A leucine on a loop, flanked by a histidine and an aspartate, gave this largely polar site a greasy landmark. It belonged to our target, an ester cyclase from Alphaproteobacteria.

The target sequence: MDGVCQQSEGHHRVPLFCCAGTRRPPVTPTEIVESFYADVWNHRDYDQARRIIAPDFRFRGSLDDERRGVEGFIDYNRGVHRALGDYTCTIREMIVDGGRVAAKMYFEGVHLDDFFGVPATGRTLHWMGAAFFEISDSQIQSLWVLGDIDGLKRQLGLTEAAWI

The starting minibinder, 85 residues long: MSDLEAFLETDSPAAKRLREVLDSIDEGEEPSDEELPEVLVSVIKHIRRELERAGESSEEAEERLSGIIENFKELVRRRKERRAQ

Computed backbone of the complex, before any changes:
């Protein structure tokens, strides 16, 4: 299904796919966050990134890397995909309060290049994170992600086993 | 013969795909920064499955796969260098 249509108010809405052949731009905070992961991260749609991410974007990623602006984010996105093949972001849970969204995230990819100073291993790496979005004017203004970096580093052999 | 060279001789879909990419490089095409990782992942998945069937420990498999990944990168680099001459 190439198009998504949202027509309604209340809880007895028509299905999102009622508009034939036309995909609606994401508008709600939920739609924007879903597009951010599905389109931008998982399909590397950087034109969509430039549409839904504010020019002045403030970003801290799950890998403890900070970037400014949409182009800084795109550079980060490209670097992650180079190091991690088949990289995917999966929303496990989402809570929305107006223009603020919190998401419990799952990340996964195949270790293909230098990553945290560790040469490629071919292992499938995975970690969890909590993502906090600020959304206004149908664009992501800021994103702060705290990832389970300690768990990720243990998979890479850089830290001791879990402390407890 | 390296593990990667031996793999390239097989009829597996991943080996066919890798040969196609290498042929494209020889013909002057530049593979995208999306295509090479996809091919490498398919190669890794195939070879890991074979090493597991053969009973190799996780540590042994990891060492061989790390070498295969390095050889893959070197093979691509050499083909690009030949083309640039």
């Amino acid at each position: 299904m190439d198009g998504v249509c949202q027509q309604s108010e209340g809880h007895h809405r028509v299905p999102l796919f009622c508009c034939a052949g036309t995909r609606r731009p994401p508008v709600t905070p939920t739609e924007i966050v879903e597009s951010f992961y599905a389109d931008v991260w998982n399909h590397r749609d950087y034109d969509q990134a430039r549409r839904i991410i504010a020019p002045d974007f403030r970003f801290r990623g799950s890998l403890d890397d900070e970037r400014r602006g949409v182009e800084g984010f795109i550079d980060y996105n490209r670097g992650v995909h180079r190091a991690l093949g088949d990289y995917t972001c999966t929303i496990r849970e989402m809570i929305v309060d107006g223009g603020r969204v919190a998401a419990k995230m799952y990340f996964e990819g195949v270790h293909l290049d230098d990553f945290f100073g560790v040469p490629a291993t071919g292992r499938t790496l995975h970690w969890m994170g909590a993502a906090f979005f600020e959304i206004s004017d149908s664009q992501i203004q800021s994103l702060w992600v705290l990832g389970d970096i300690d768990g990720l580093k243990r998979q890479l052999g850089l830290t001791e086993a879990a402390w407890i | 013969m390296s593990d990667l060279e031996a793999f390239l001789e097989t009829d597996s879909p991943a080996a066919k795909r890798l040969r196609e990419v290498l042929d494209s490089i020889d013909e002057g095409e530049e593979p995208s920064d999306e295509e090479l990782p996809e091919v490498l992942v398919s190669v890794i998945k195939h070879i890991r499955r074979e090493l597991e069937r053969a009973g190799e420990s996780s540590e042994e498999a990891e060492e061989r796969l790390s070498g295969i990944i390095e050889n893959f990168k070197e093979l691509v680099r050499r083909r690009k260098e030949r083309r640039a001459q």

That leucine was target Leu112, and the binder met it and its surroundings with its third and fourth helices. Every structure and binding effect here was computed, and would need experiments to confirm it.

## E34D

Our first mutant, E34D, roughly matched the starting design in predicted binding. Binder Glu34, on the third helix, rested against target Arg44. The shorter aspartate kept that contact and added a salt bridge, with no evident benefit, so the start remained the current lead.

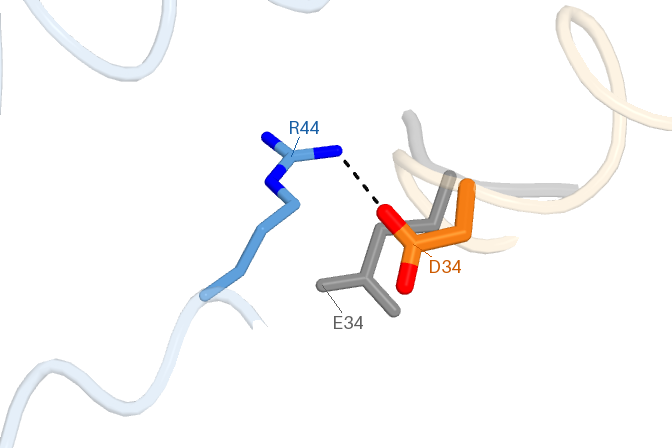
E34D beside target Arg44, with the old side chain in gray, the new one in orange and the target in blue. Throughout, dashed lines are the polar contacts of just the one model drawn; only those that persist from model to model count as bonds in the text.

## L40V

With L40V, predicted binding went down. Both leucine and valine reached from the third helix to target Leu112, but the shorter valine presumably covered it less well.

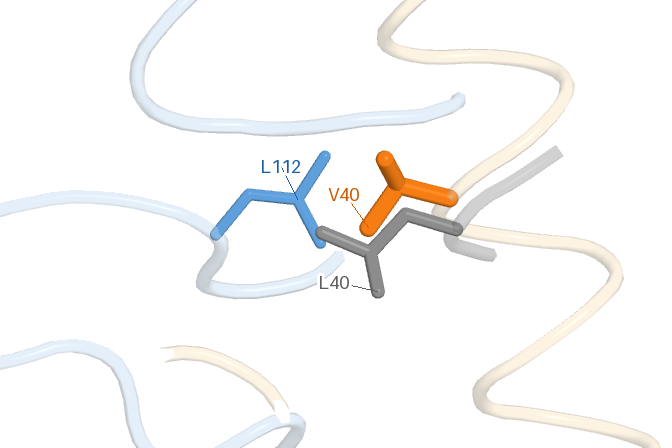
L40V beside target Leu112.

## K73F

Per the model, K73F probably impaired recognition of the target severely. Binder Lys73, on the fourth helix, had hydrogen-bonded to the backbone of target Leu112 and paired with target Asp113. Phenylalanine could do neither, which may explain why no reliable binding arrangement emerged.

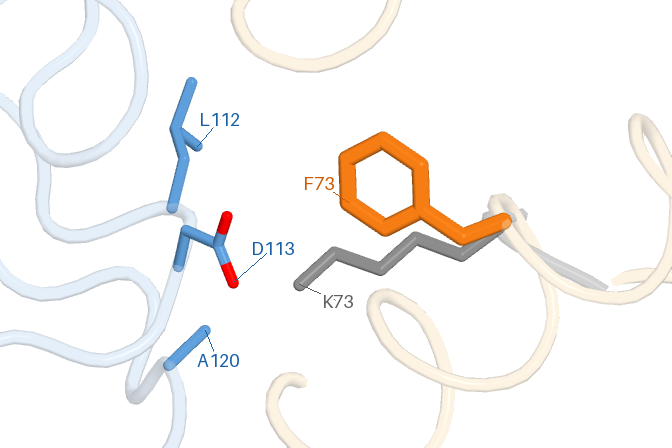
K73F with target Leu112, Asp113 and Ala120.

## L40F

L40F fell far short of the current lead in predicted binding. The binder could no longer be placed with confidence. Perhaps the ring was too bulky for the space beside target Leu112; with valine also losing, leucine looked like the best fit.

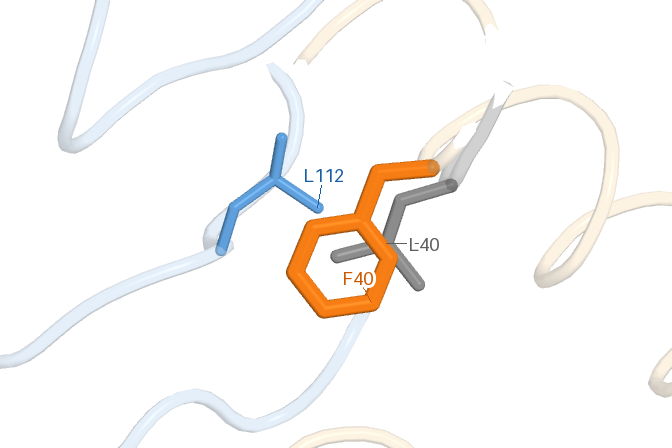
L40F beside target Leu112.

## E34T/K73L

For E34T/K73L, computed binding dropped sharply, and the complex became uncertain. I would suspect the loss of the lysine's bonds to target Leu112 and Asp113, as with K73F, although the change facing target Arg44 may have contributed.

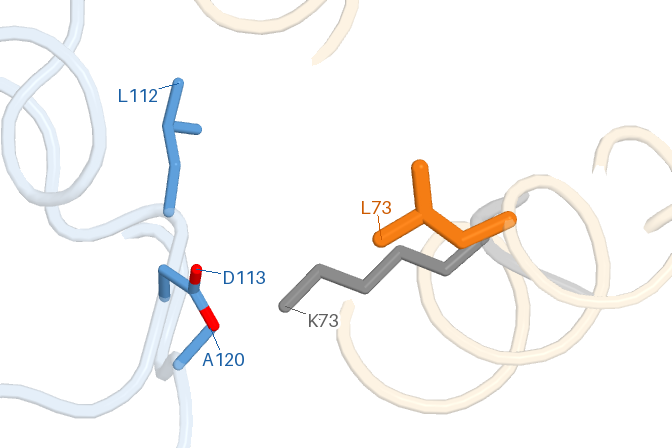
K73L laid onto the earlier design's pose, with target Leu112, Asp113 and Ala120.

## P37N

According to the model, P37N probably enhanced recognition. Binder Pro37, in the third helix, had only grazed target Leu112. Asparagine settled against it and hydrogen-bonded to the backbone of target His81 and Arg82, something proline's side chain could not do. That apparently outweighed a lost salt bridge between binder Asp33 and target Arg78, and this mutant became the current lead.

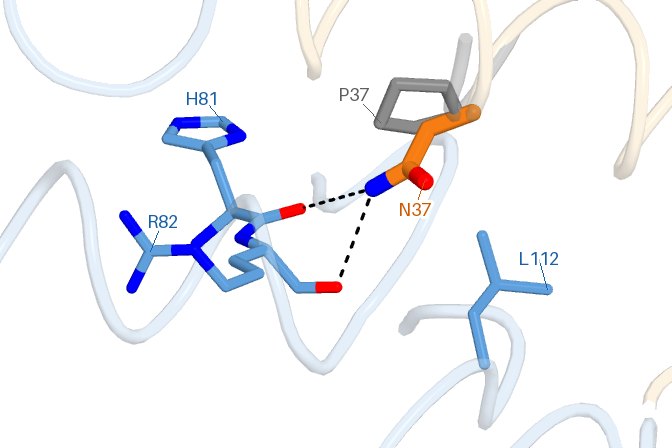
P37N with target His81, Arg82 and Leu112.

## E62V

E62V outperformed that lead in predicted binding. Binder Glu62, on the fourth helix, had formed a salt bridge with target Arg123; valine instead nestled against both Arg123 and Thr121. Elsewhere, binder Arg48 gained a hydrogen bond to target Thr124, while binder Leu65 and Ile69 met target Gly122 and Leu112, respectively. A closer overall fit seemed worth more than the charge pair, and the change was carried forward.

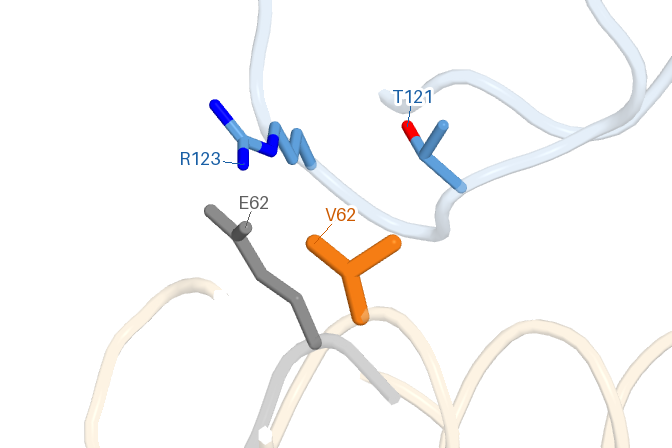
E62V with target Thr121 and Arg123.

## D33E/S66H

With D33E/S66H, predicted binding went up. On the third helix, binder Asp33 had been left without a steady partner, and the longer glutamate lay against target Arg82, forming a salt bridge. On the fourth, histidine preserved serine's hydrogen bond to the backbone of target Ala120. Neither change could be credited alone, and both entered the current lead.

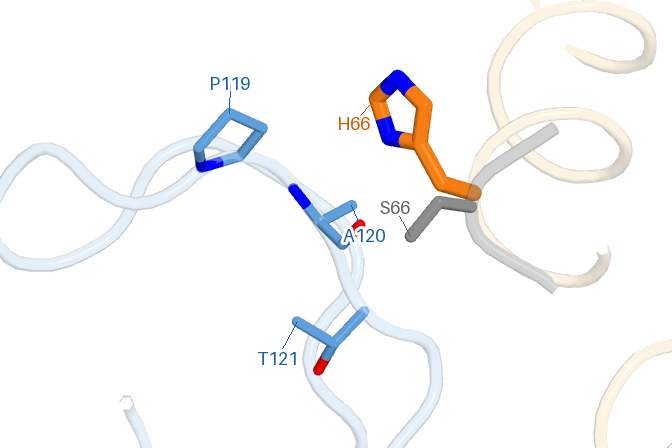
S66H with target Pro119, Ala120 and Thr121.

## I69H

Per the model, I69H probably did great harm to recognition. Binder Ile69, on the fourth helix, had lain against target Leu112 and Ala120. A polar ring likely suited those nonpolar neighbours poorly, and no dependable complex resulted.

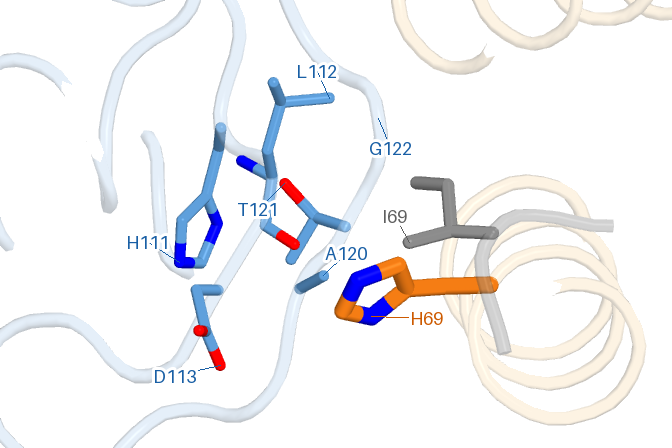
I69H with target His111, Leu112, Asp113, Ala120, Thr121 and Gly122.

## E33S/I44T

E33S/I44T was predicted to trail the current lead by a wide margin, and its placement was unresolved. Serine lacked the charge to pair with target Arg82, while threonine put a hydroxyl where binder Ile44, on the third helix, had covered target Gly122. Either change, or both, could have been responsible.

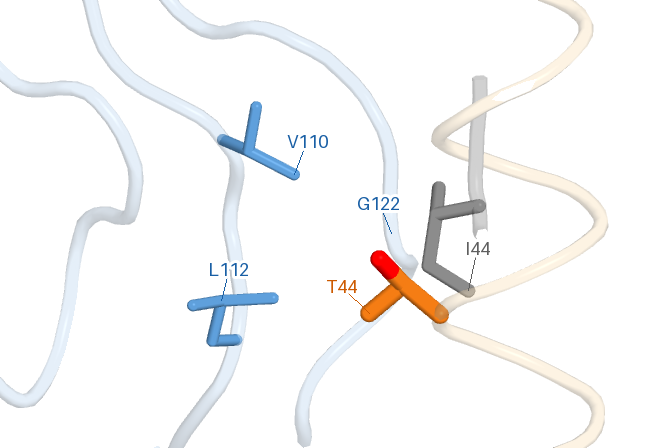
I44T with target Val110, Leu112 and Gly122.

## E29A/V62E

For E29A/V62E, expected binding went down. Binder position 29, in a loop, made no lasting contact before or after. Restoring Glu62 recovered the salt bridge to target Arg123 but gave up contact with Thr121, and binder Arg48 and Leu65 let go of target Thr124 and Gly122. Those losses pointed toward V62E.

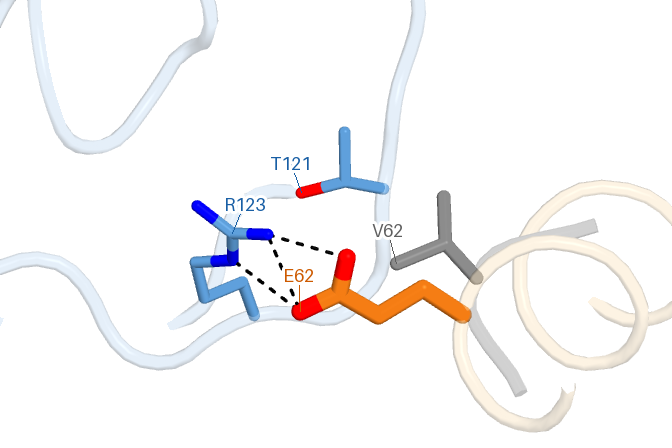
V62E, from the double mutant, with target Thr121 and Arg123.

## H66Y

The model suggested that H66Y probably impaired recognition. Tyrosine leaned on target Pro119 and Ala120, but lost the backbone hydrogen bond to Ala120 that both serine and histidine had made. That bond seemed more useful than the added packing.

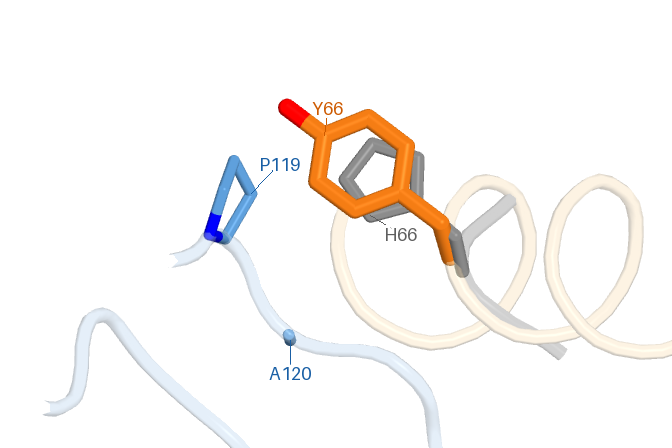
H66Y with target Pro119 and Ala120.

## V62E

V62E alone underperformed the current lead in predicted binding. This time glutamate touched target Thr121 as well as pairing with Arg123, yet binder Arg48 and Leu65 again lost their contacts with target Thr124 and Gly122. Binder Glu33 also lost its salt bridge, and a new contact between binder Ile44 and target Val110 evidently did not compensate. So valine's advantage probably lay in what it allowed its neighbours to do.

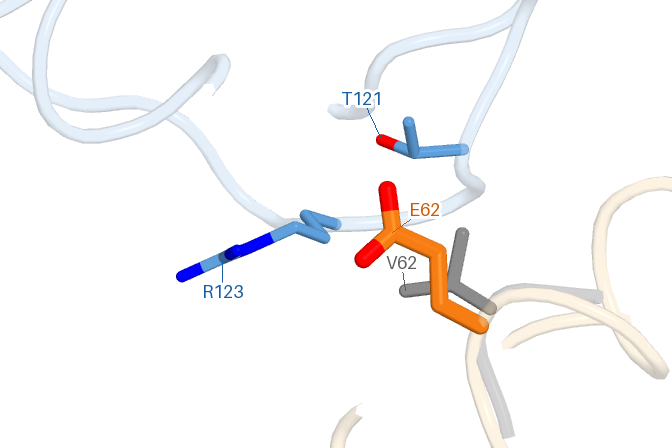
V62E with target Thr121 and Arg123.

## V41S

With V41S, computed binding stayed about level. Binder Val41, on the third helix, had sat against target Gly85, Asp86, Val110 and Leu112, which serine only brushed. Binder Asn37 traded its contact with target Leu112 for a backbone hydrogen bond to Arg82, and binder Lys45 reached target Val110, perhaps making up the difference. The lead kept valine.

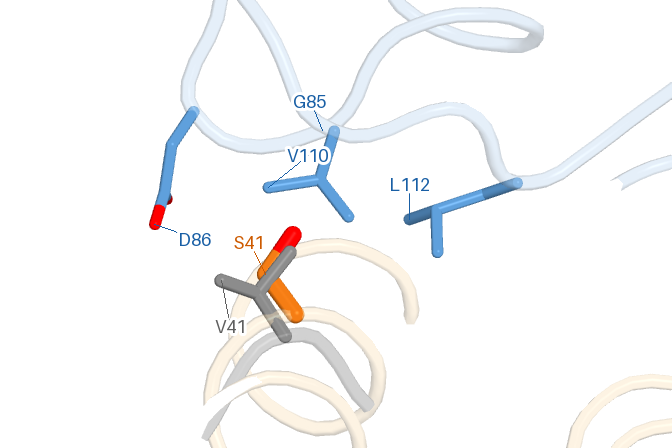
V41S with target Gly85, Asp86, Val110 and Leu112.

## V41K/H66I

Per the model, V41K/H66I probably weakened recognition drastically, leaving no trustworthy picture of the complex. Lysine may have been too long for valine's niche, and isoleucine's side chain could not hydrogen-bond to target Ala120. The two effects could not be separated.

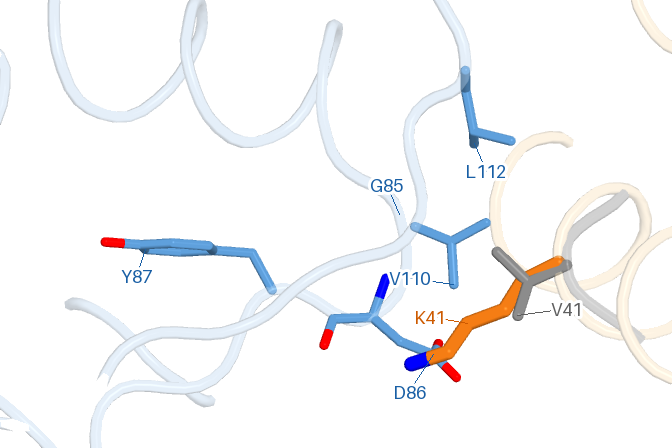
V41K laid onto the earlier design's pose, with target Gly85, Asp86, Tyr87, Val110 and Leu112.

## E34K/I44V

E34K/I44V roughly matched the current lead in predicted binding. Lysine rested on target Arg44, which glutamate by then only skimmed, and valine still covered target Gly122. Binder Glu33 lost its salt bridge and binder Val41 its contact with target Leu112; the contacts did not explain why this cost so little. Neither change was kept.

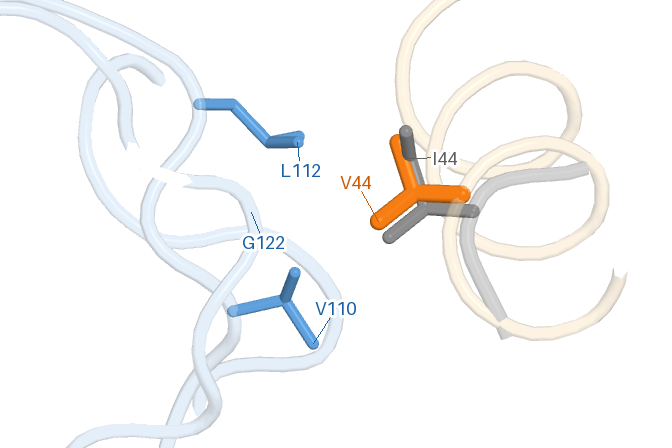
I44V with target Val110, Leu112 and Gly122.

## What the target favored

The best design overall was D33E/P37N/E62V/S66H, with a confidently modelled interface and far better predicted binding than the start.

Its sequence: MSDLEAFLETDSPAAKRLREVLDSIDEGEEPSEEELNEVLVSVIKHIRRELERAGESSEEAVERLHGIIENFKELVRRRKERRAQ

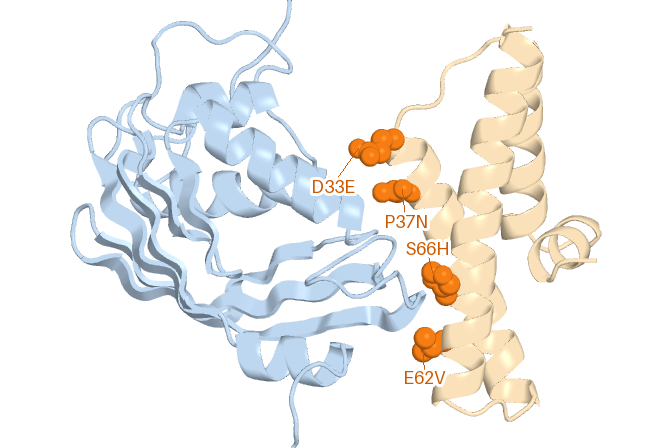
The final complex, with the target in pale blue, the binder in pale orange and the side chains that differ from the start as orange spheres.

So what should you take away? The predictions favored aliphatic side chains over target Leu112, Ala120 and Gly122: leucine at binder position 40, isoleucine at 69, and isoleucine or perhaps valine at 44. They preferred valine to glutamate at 62, where it came with added contacts from binder Arg48 and Leu65.

Around that patch, they favored hydrogen bonds to the target's backbone, from binder Asn37, Arg48, His66 and Lys73. Binder Lys73, Lys45 and Glu33 also paired with target Asp113, Asp86 and Arg82, respectively, though adding a salt bridge was no guarantee of improvement. Binder position 34 tolerated either charge, and 41 accepted a small polar residue.

The predictions argued against shrinking or enlarging binder Leu40, placing a polar ring at 69, giving up the hydrogen bond at 66, and replacing Lys73 with a hydrophobic side chain.